Mutants of a minibinder designed against a Bacillus PqqD family protein

The target was a PqqD family protein from Bacillus, with the sequence: MTKYIRNPFVNSRVINNKFYISNHKQGYELNEVSKEIWVLLKNPTSINDITHYIIEEFDGDKDEISKDIEDFIIQLHSKELVDKV

The starting design was a 74-residue minibinder: EEEEEEYDEDDGPLSPEELLFFAAFFIMNGLEDDPEIQALLEEAFKEFGFTNKAELIHTFYNLSKEYEEYLKKQ

Here is the predicted structure of the unmutated complex.
Amino acid sequence: MTKYIRNPFVNSRVINNKFYISNHKQGYELNEVSKEIWVLLKNPTSINDITHYIIEEFDGDKDEISKDIEDFIIQLHSKELVDKV
Amino acid sequence: EEEEEEYDEDDGPLSPEELLFFAAFFIMNGLEDDPEIQALLEEAFKEFGFTNKAELIHTFYNLSKEYEEYLKKQ
Repeated sequence: MTKYIRNPFVNSRVINNKFYISNHKQGYELNEVSKEIWVLLKNPTSINDITHYIIEEFDGDKDEISKDIEDFIIQLHSKELVDKV
Repeated sequence: EEEEEEYDEDDGPLSPEELLFFAAFFIMNGLEDDPEIQALLEEAFKEFGFTNKAELIHTFYNLSKEYEEYLKKQ
């Protein structure tokens, strides 16, 4: 199963009470849910495991949550903010 | 004996590379009207000697393009 982990050169900053992750080329603003996902990515973690964790923490449509998480991880990977392991 | 959790923070000042990136990022996303973001932009202008936002964006874009061109030659 494909797993993802934070890229080790990504920095995180709080600017104007908002949370950002960035490298020298790309950045992404995180909200409360995506910050929890970012915490999980300290260790190699699959999209399925991320989805399971988030669904337990938040009420909502499982299919919408799963799609949102997949889209988020794909965006982070395309920006080189996470690596495939 | 109480411990605070440390998540996702860097406390030091922005490096020159970060300062340029965030300045460009906020300008391109139309977020430059906020006072804290204005202060960040002023710092970027001082650090790099820019006179306007267009110059900053142009510099960021050119440096990214020159870096990619350099890698192609390796």

Nothing was measured in the laboratory; all structures and outcomes were computed predictions.

Once F22L+F48Y was introduced into the starting design, the predicted interaction weakened. Binder F22, in helix 1, had rested against target R13, I15 and Y20, while binder F48, in helix 2, had no consistent contact. The mutant could not be placed reliably on the target. Leucine may have covered that patch less fully than an aromatic ring, although F48Y could also have contributed. Neither mutation was kept.

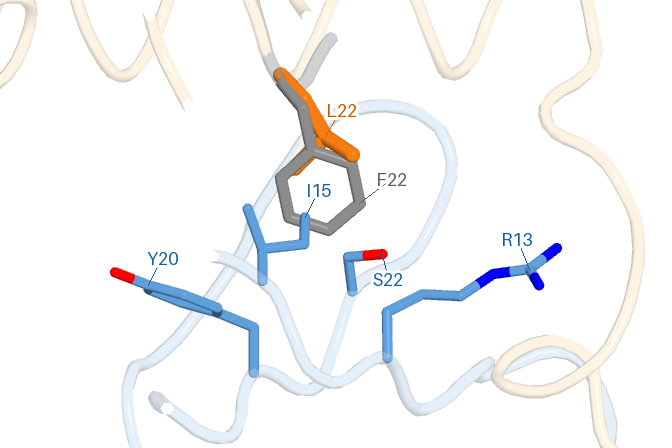
Binder F22L near target R13, I15, Y20 and S22, overlaid on the earlier pose, with the old side chain gray, the new one orange and target residues blue. Dashes in these pictures mark polar contacts in a single prediction; the text goes by what most predictions agree on, which may be fewer bonds.

Next to the starting design, the D10P+Y67M+E68D mutant was predicted to bind better. In binder helix 3, M67 packed against target H24, which the tyrosine had only grazed. Binder E68 had lacked a regular partner, but the shorter D68 hydrogen-bonded to target H24 and formed a salt bridge with target K25. In the binder's N-terminal loop, P10 gave up the hydrogen bonds that aspartate had made to the backbone of target S12. The gains in helix 3 plausibly outweighed that loss, though no mutation was isolated. This became the best design so far.

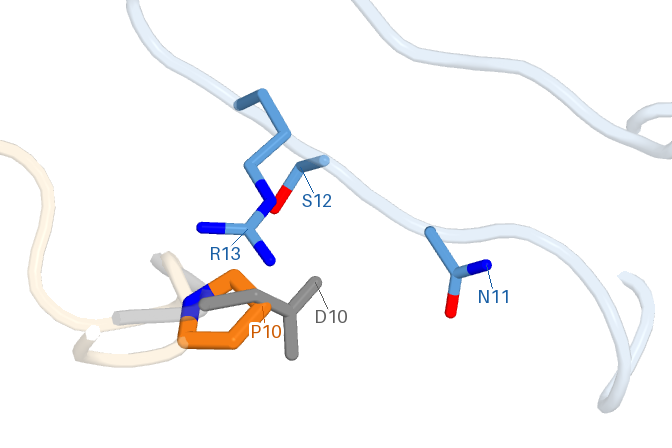
Binder D10P beside target N11, S12 and R13.

For E6P+D11N+F60Y, the prediction was reduced binding. In the binder's loop, E6P removed a contact with target K35, and position 11 stayed at the edge of target R13. The nearby binder P13 lost its backbone hydrogen bond to that arginine. In helix 3, binder F60 had packed against target K25, whereas Y60 hydrogen-bonded to its backbone. Either region could have been responsible, and the mutant was set aside.

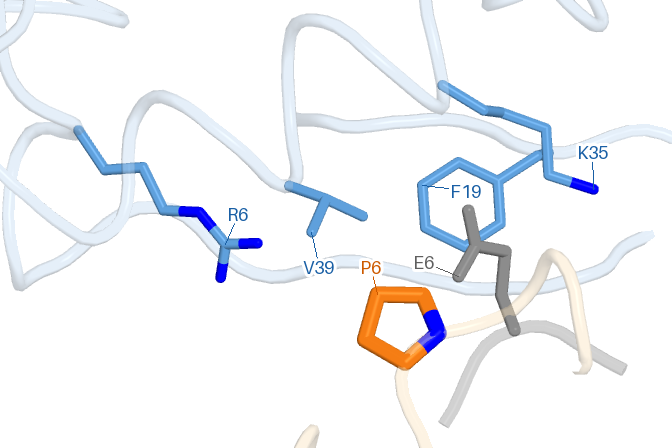
Binder E6P with target R6, F19, K35 and V39.

Carrying F60Y alone, the binder was predicted to bind worse than the best design so far. The tyrosine again gave up packing against target K25, this time bonding to the backbone of target H24 and K25. New contacts from binder E18 to target N11 and from binder F21 to target H24 did not compensate. A nonpolar ring probably suited this site better, since a hydroxyl must shed water to form such bonds. F60 was retained.

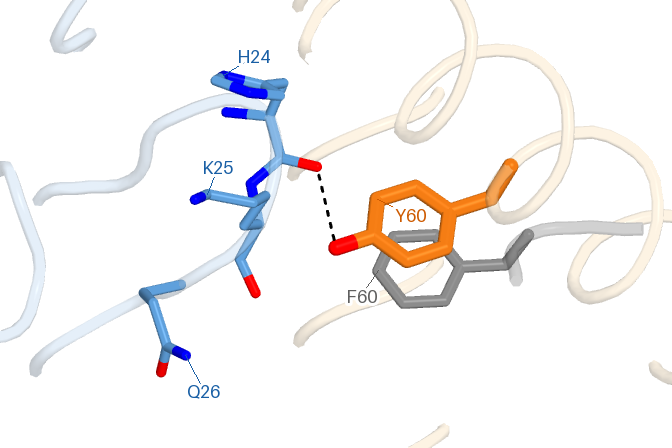
Binder F60Y next to target H24, K25 and Q26.

The binder was next modified through E6P+D11N+E18A, and its predicted affinity rose. Binder N11 packed against target R13 and V14 and hydrogen-bonded to the V14 backbone, where aspartate had only brushed R13. In helix 1, E18A exchanged a salt bridge with target R13 for packing against target N11, while E6P again removed the contact with target K35. Binder P10 reached target V14, binder P13 lost its bond to target R13, and binder F21 moved from target S22 and K25 to N23 and H24. The two loop mutations had fared differently alongside F60Y, so the accompanying mutation mattered; the small alanine may have let the loop settle along the target strand. All three were carried forward.

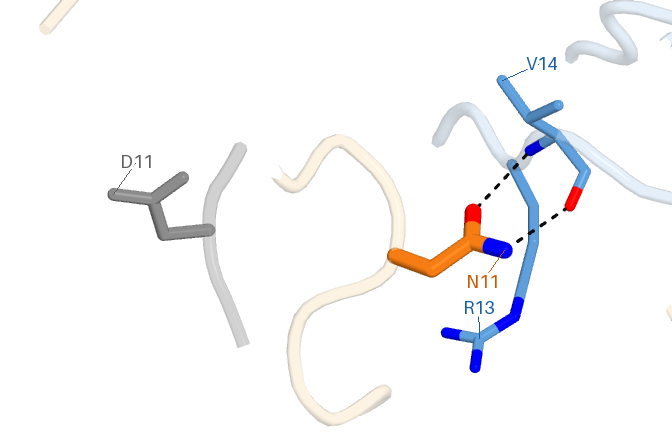
Binder D11N with target R13 and V14, the earlier binder superimposed on the new pose.

The E3F+K53D mutant bound better than the best design so far in the prediction. Neither binder position 3, in the N-terminal loop, nor position 53, in helix 3, touched the target consistently before or after, so the contacts did not explain the gain. Both mutations were kept.

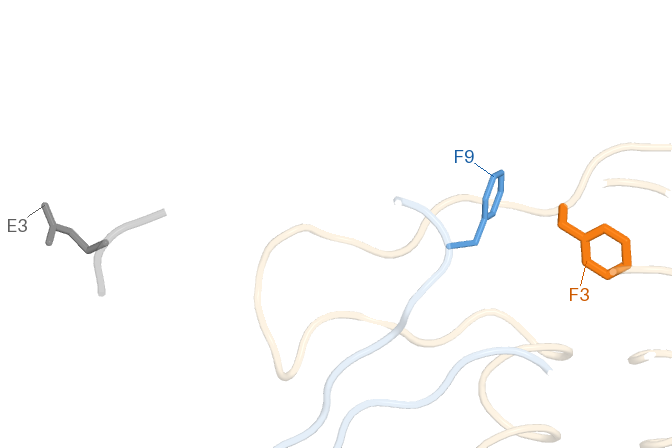
Binder E3F near target F9, the earlier binder superimposed on the new pose.

With E9D introduced, the modelled interaction strengthened. Binder E9 had no lasting contact, and D9 only skimmed target S12. Its neighbor P10, however, gained a backbone-to-backbone hydrogen bond with target V14. Because the charge was unchanged, the shorter side chain may have acted by favoring a loop shape that paired with the target strand. E9D joined the best design so far.

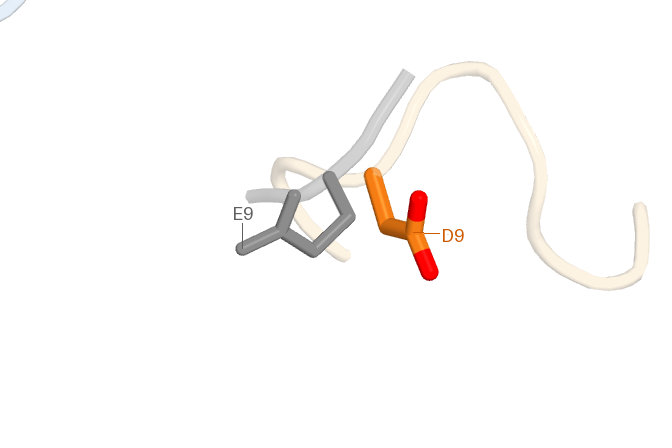
Binder E9D, with no target residue close enough to be drawn.

Compared with the best design so far, E5T+D8N+F26L was predicted to bind far worse. In the loop, binder D8 had formed salt bridges with target R6 and K42, and the neutral N8 hydrogen-bonded to target S12 instead. Binder T5 lost the glutamate's packing against target P8 and F9. In helix 1, binder L26 kept target I15 but no longer reached Y20. Lost charge pairing and reduced packing were both plausible causes, and a new contact between binder I37 and target I15 did not offset them. The mutant was discarded.

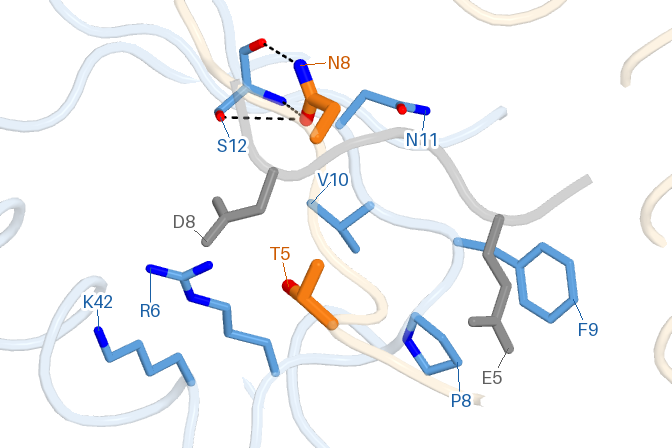
Binder D8N and E5T with target R6, P8, F9, V10, N11, S12 and K42.

The prediction for F3Y+D8A+Y70L was greatly reduced binding. No dependable bound arrangement emerged, so only the former contacts could be read. Alanine could not supply the charge that binder D8 had offered target R6 and K42. Binder Y70, in helix 3, had lain against target F9, which binder F3 had touched lightly. A second setback on replacing D8 pointed toward its salt bridges, although the changes around target F9 may have shared the cost. None was kept.

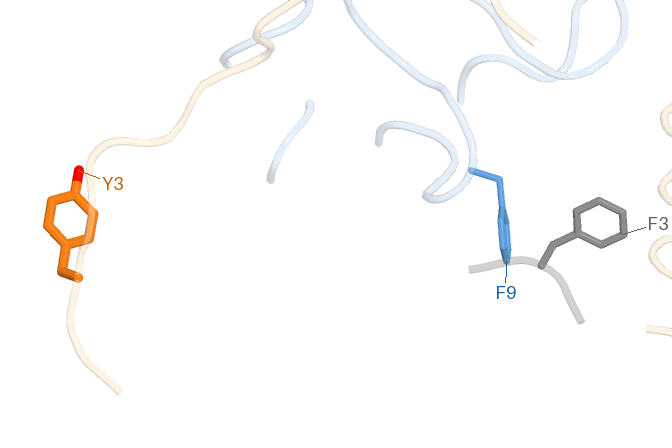
Binder F3Y near target F9, overlaid on the earlier pose.

Bearing P10L+F26V+S64Y, the binder was expected to bind far worse than the best design so far. Its position on the target was again uncertain. Binder P10 had nestled against target S12, R13, V14 and F19, binder F26 had covered target I15 and Y20, and binder S64, in helix 3, had hydrogen-bonded to the backbone of target H24. Leucine might have loosened the loop, valine offered less surface, and tyrosine could have crowded the histidine. These effects could not be separated, and all three mutations were dropped.

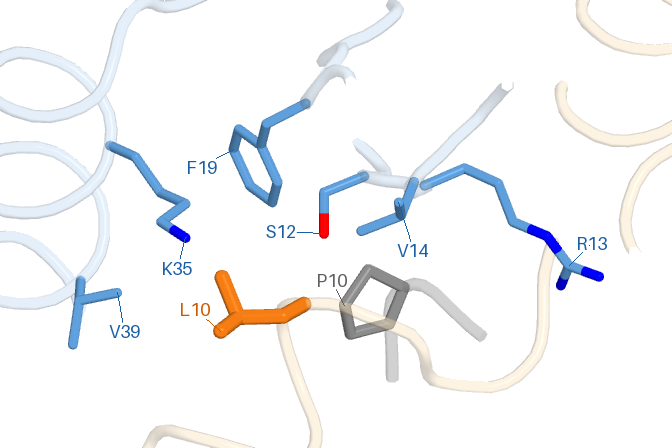
Binder P10L among target S12, R13, V14, F19, K35 and V39.

When the binder was modified through D34S, its predicted affinity held about steady. Binder D34, in the loop between helices 1 and 2, had both packed against and hydrogen-bonded to target N16. Serine kept only the packing, while binder L40 gained a contact with target I15. The hydrogen bond therefore seemed to be of little value, or easily compensated. D34 stayed.

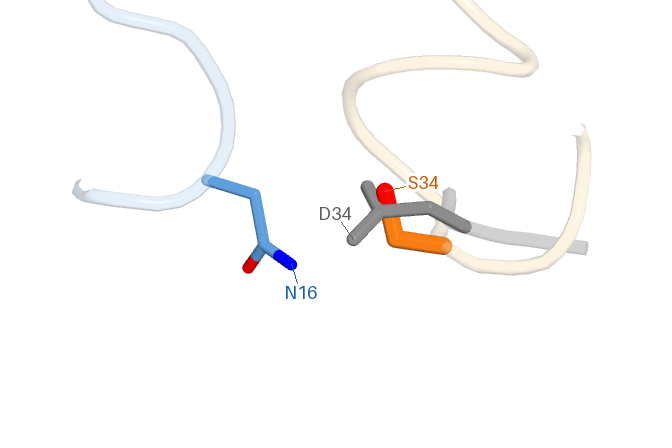
Binder D34S beside target N16.

The D9G+P10D+D68P mutant was computed to bind far worse. Binder D10 only grazed target R13, losing the proline's broad packing and its backbone bond with target V14, which binder G9 scarcely reached. Binder P68 still touched target H24 but lacked the hydrogen bond to it and the salt bridge with target K25. The binder shifted, and its E5 and P6 left the target's P8 and F9 patch. A more flexible loop and a helix-disrupting proline could each have contributed. The mutant was not carried forward.

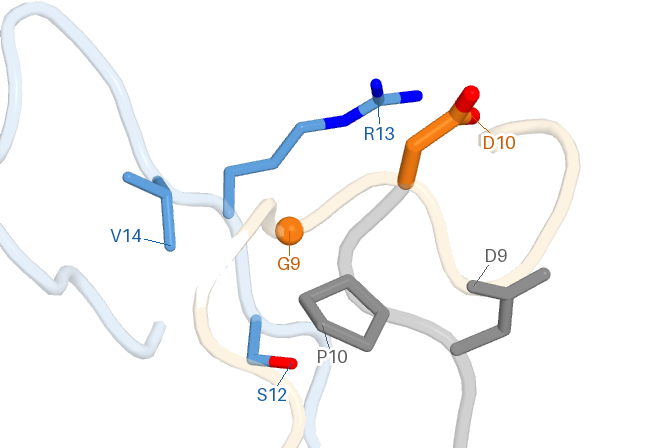
Binder P10D and D9G with target S12, R13 and V14, the earlier binder superimposed on the new pose.

Once D9N+N11M was introduced, the predicted interaction weakened. Binder N9 touched target S12 as lightly as the aspartate had. Binder N11 had only marginal contact with target R13 and V14 in the best design so far, whereas M11 packed against V14 and bonded to R13 through its backbone. These apparent gains did not account for the decline, and both mutations were rejected.

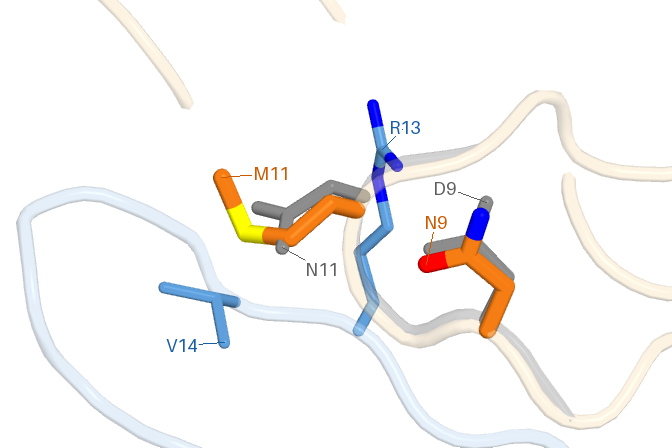
Binder N11M and D9N near target R13 and V14.

Next to the best design so far, the E36K mutant was predicted to bind about equally well. In helix 2, binder K36 kept the packing against target N16 but lost the glutamate's hydrogen bond to its backbone. Binder D34 stopped packing against that asparagine, and binder I37 gained target I15. Tolerance of a charge reversal again suggested that the area around target N16 was permissive. E36 was left in place.

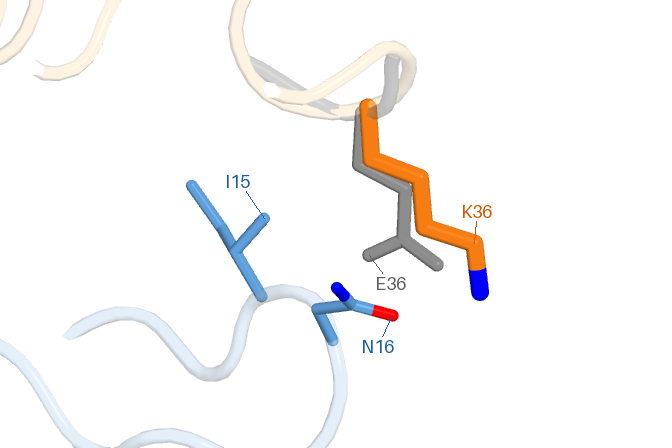
Binder E36K beside target I15 and N16.

For G12Y, the computed result was a large reduction in binding. Binder G12 had hydrogen-bonded through its backbone to target R13, with which the tyrosine made only a glancing contact. Farther along the same loop, binder E5 and P6 lost their hold on the target's P8 and F9 patch. Glycine allows tight approaches and backbone angles unfavorable to other residues, so a bulky replacement probably distorted the loop. G12 was retained.

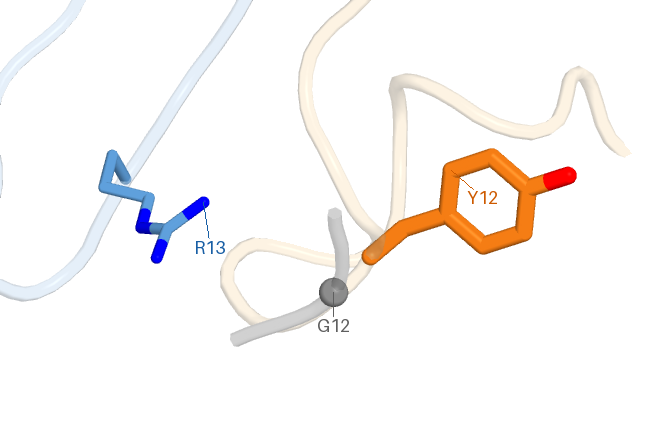
Binder G12Y next to target R13.

Carrying D8S+N52D, the binder was predicted to bind worse than the best design so far. Binder S8 lost the salt bridges with target R6 and K42 and merely brushed target S12. Binder position 52, in the loop before helix 3, had no regular contact in either form. The missing charge at position 8 was the likelier cause, consistent with the asparagine and alanine mutants, though D8 was never changed alone. Neither mutation was adopted.

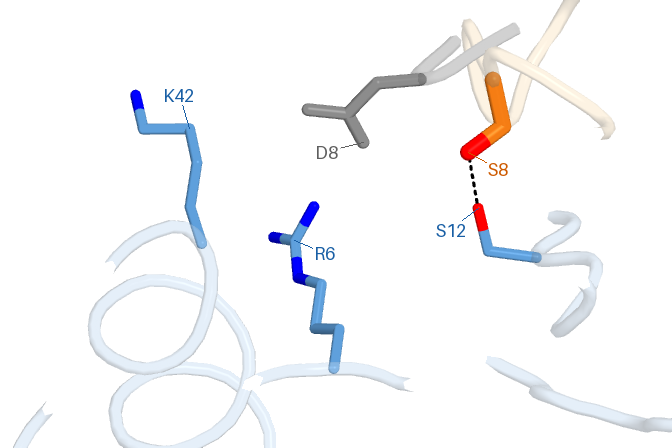
Binder D8S with target R6, S12 and K42.

After modification through N11D+L14P+S64A, the binder's expected affinity fell sharply. In the loop, binder D11 lost the light contacts with target R13 and V14, and binder P14 hardly reached the R13 against which leucine had packed. Binder E5 and P6 again left the target's P8 and F9 patch, although binder I37 gained target I15. Binder A64 still touched target H24 but had no hydroxyl to bond to its backbone. Both the loop and helix 3 may thus have been weakened, and the mutant was discarded.

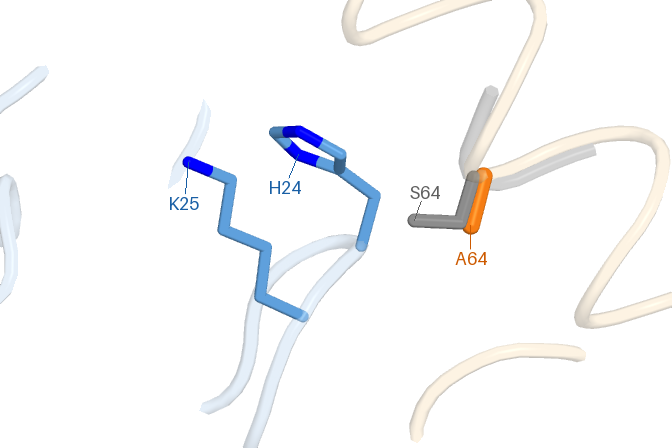
Binder S64A beside target H24 and K25.

The D34H+S64A+D68N mutant was predicted to bind worse. Binder H34 preserved both interactions with target N16, while binder A64 again lost the bond to the target H24 backbone. Binder N68 kept its hydrogen bond to target H24 and no longer placed a negative charge near target E80, but forfeited the salt bridge with target K25. Binder F60 also left that lysine, and binder E5 and Y70 left target F9. The helix 3 mutations seemed the likelier cause, and none of the three was kept.

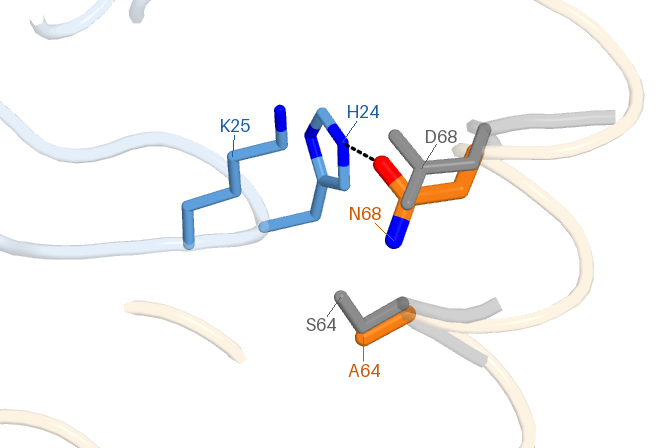
Binder D68N and S64A with target H24 and K25.

The best design overall carried E3F+E6P+E9D+D10P+D11N+E18A+K53D+Y67M+E68D. It was predicted to bind far better than the starting design, with a confidently modelled interface, and had the sequence: EEFEEPYDDPNGPLSPEALLFFAAFFIMNGLEDDPEIQALLEEAFKEFGFTNDAELIHTFYNLSKEMDEYLKKQ

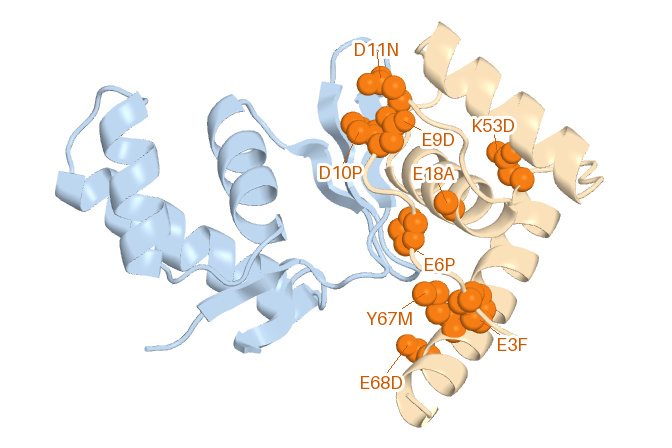
The whole final complex, with the target pale blue, the binder pale orange and the side chains that differ from the start as orange spheres.

Taken together, the predictions favored a binder whose N-terminal loop lay along the target strand from N11 to V14. That loop did best with an acidic D8 facing target R6 and K42, aspartate at position 9, a proline at position 10 paired with the target V14 backbone, and G12 and a nonpolar L14 against target R13. In helix 1, the favored design had a small A18 against target N11 and aromatic F22, F25 and F26 around target Y20. In helix 3, it met target H24 and K25 with a nonpolar F60, a small hydrogen-bonding S64 and an acidic D68. Binder E5, P6, M67, Y70 and L71 together enclosed target F9.

Single mutations argued directly against tyrosine at binder positions 12 and 60. With less certainty, combined mutations argued against neutralizing D8 or D68, shrinking F22 or F26, replacing P10 or S64, and placing proline at position 14 or 68. The individual hydrogen bonds from binder D34 and E36 to target N16 appeared dispensable, so the predictions favored preserving loop shape, aromatic packing and the charge pairs of D8 and D68 first.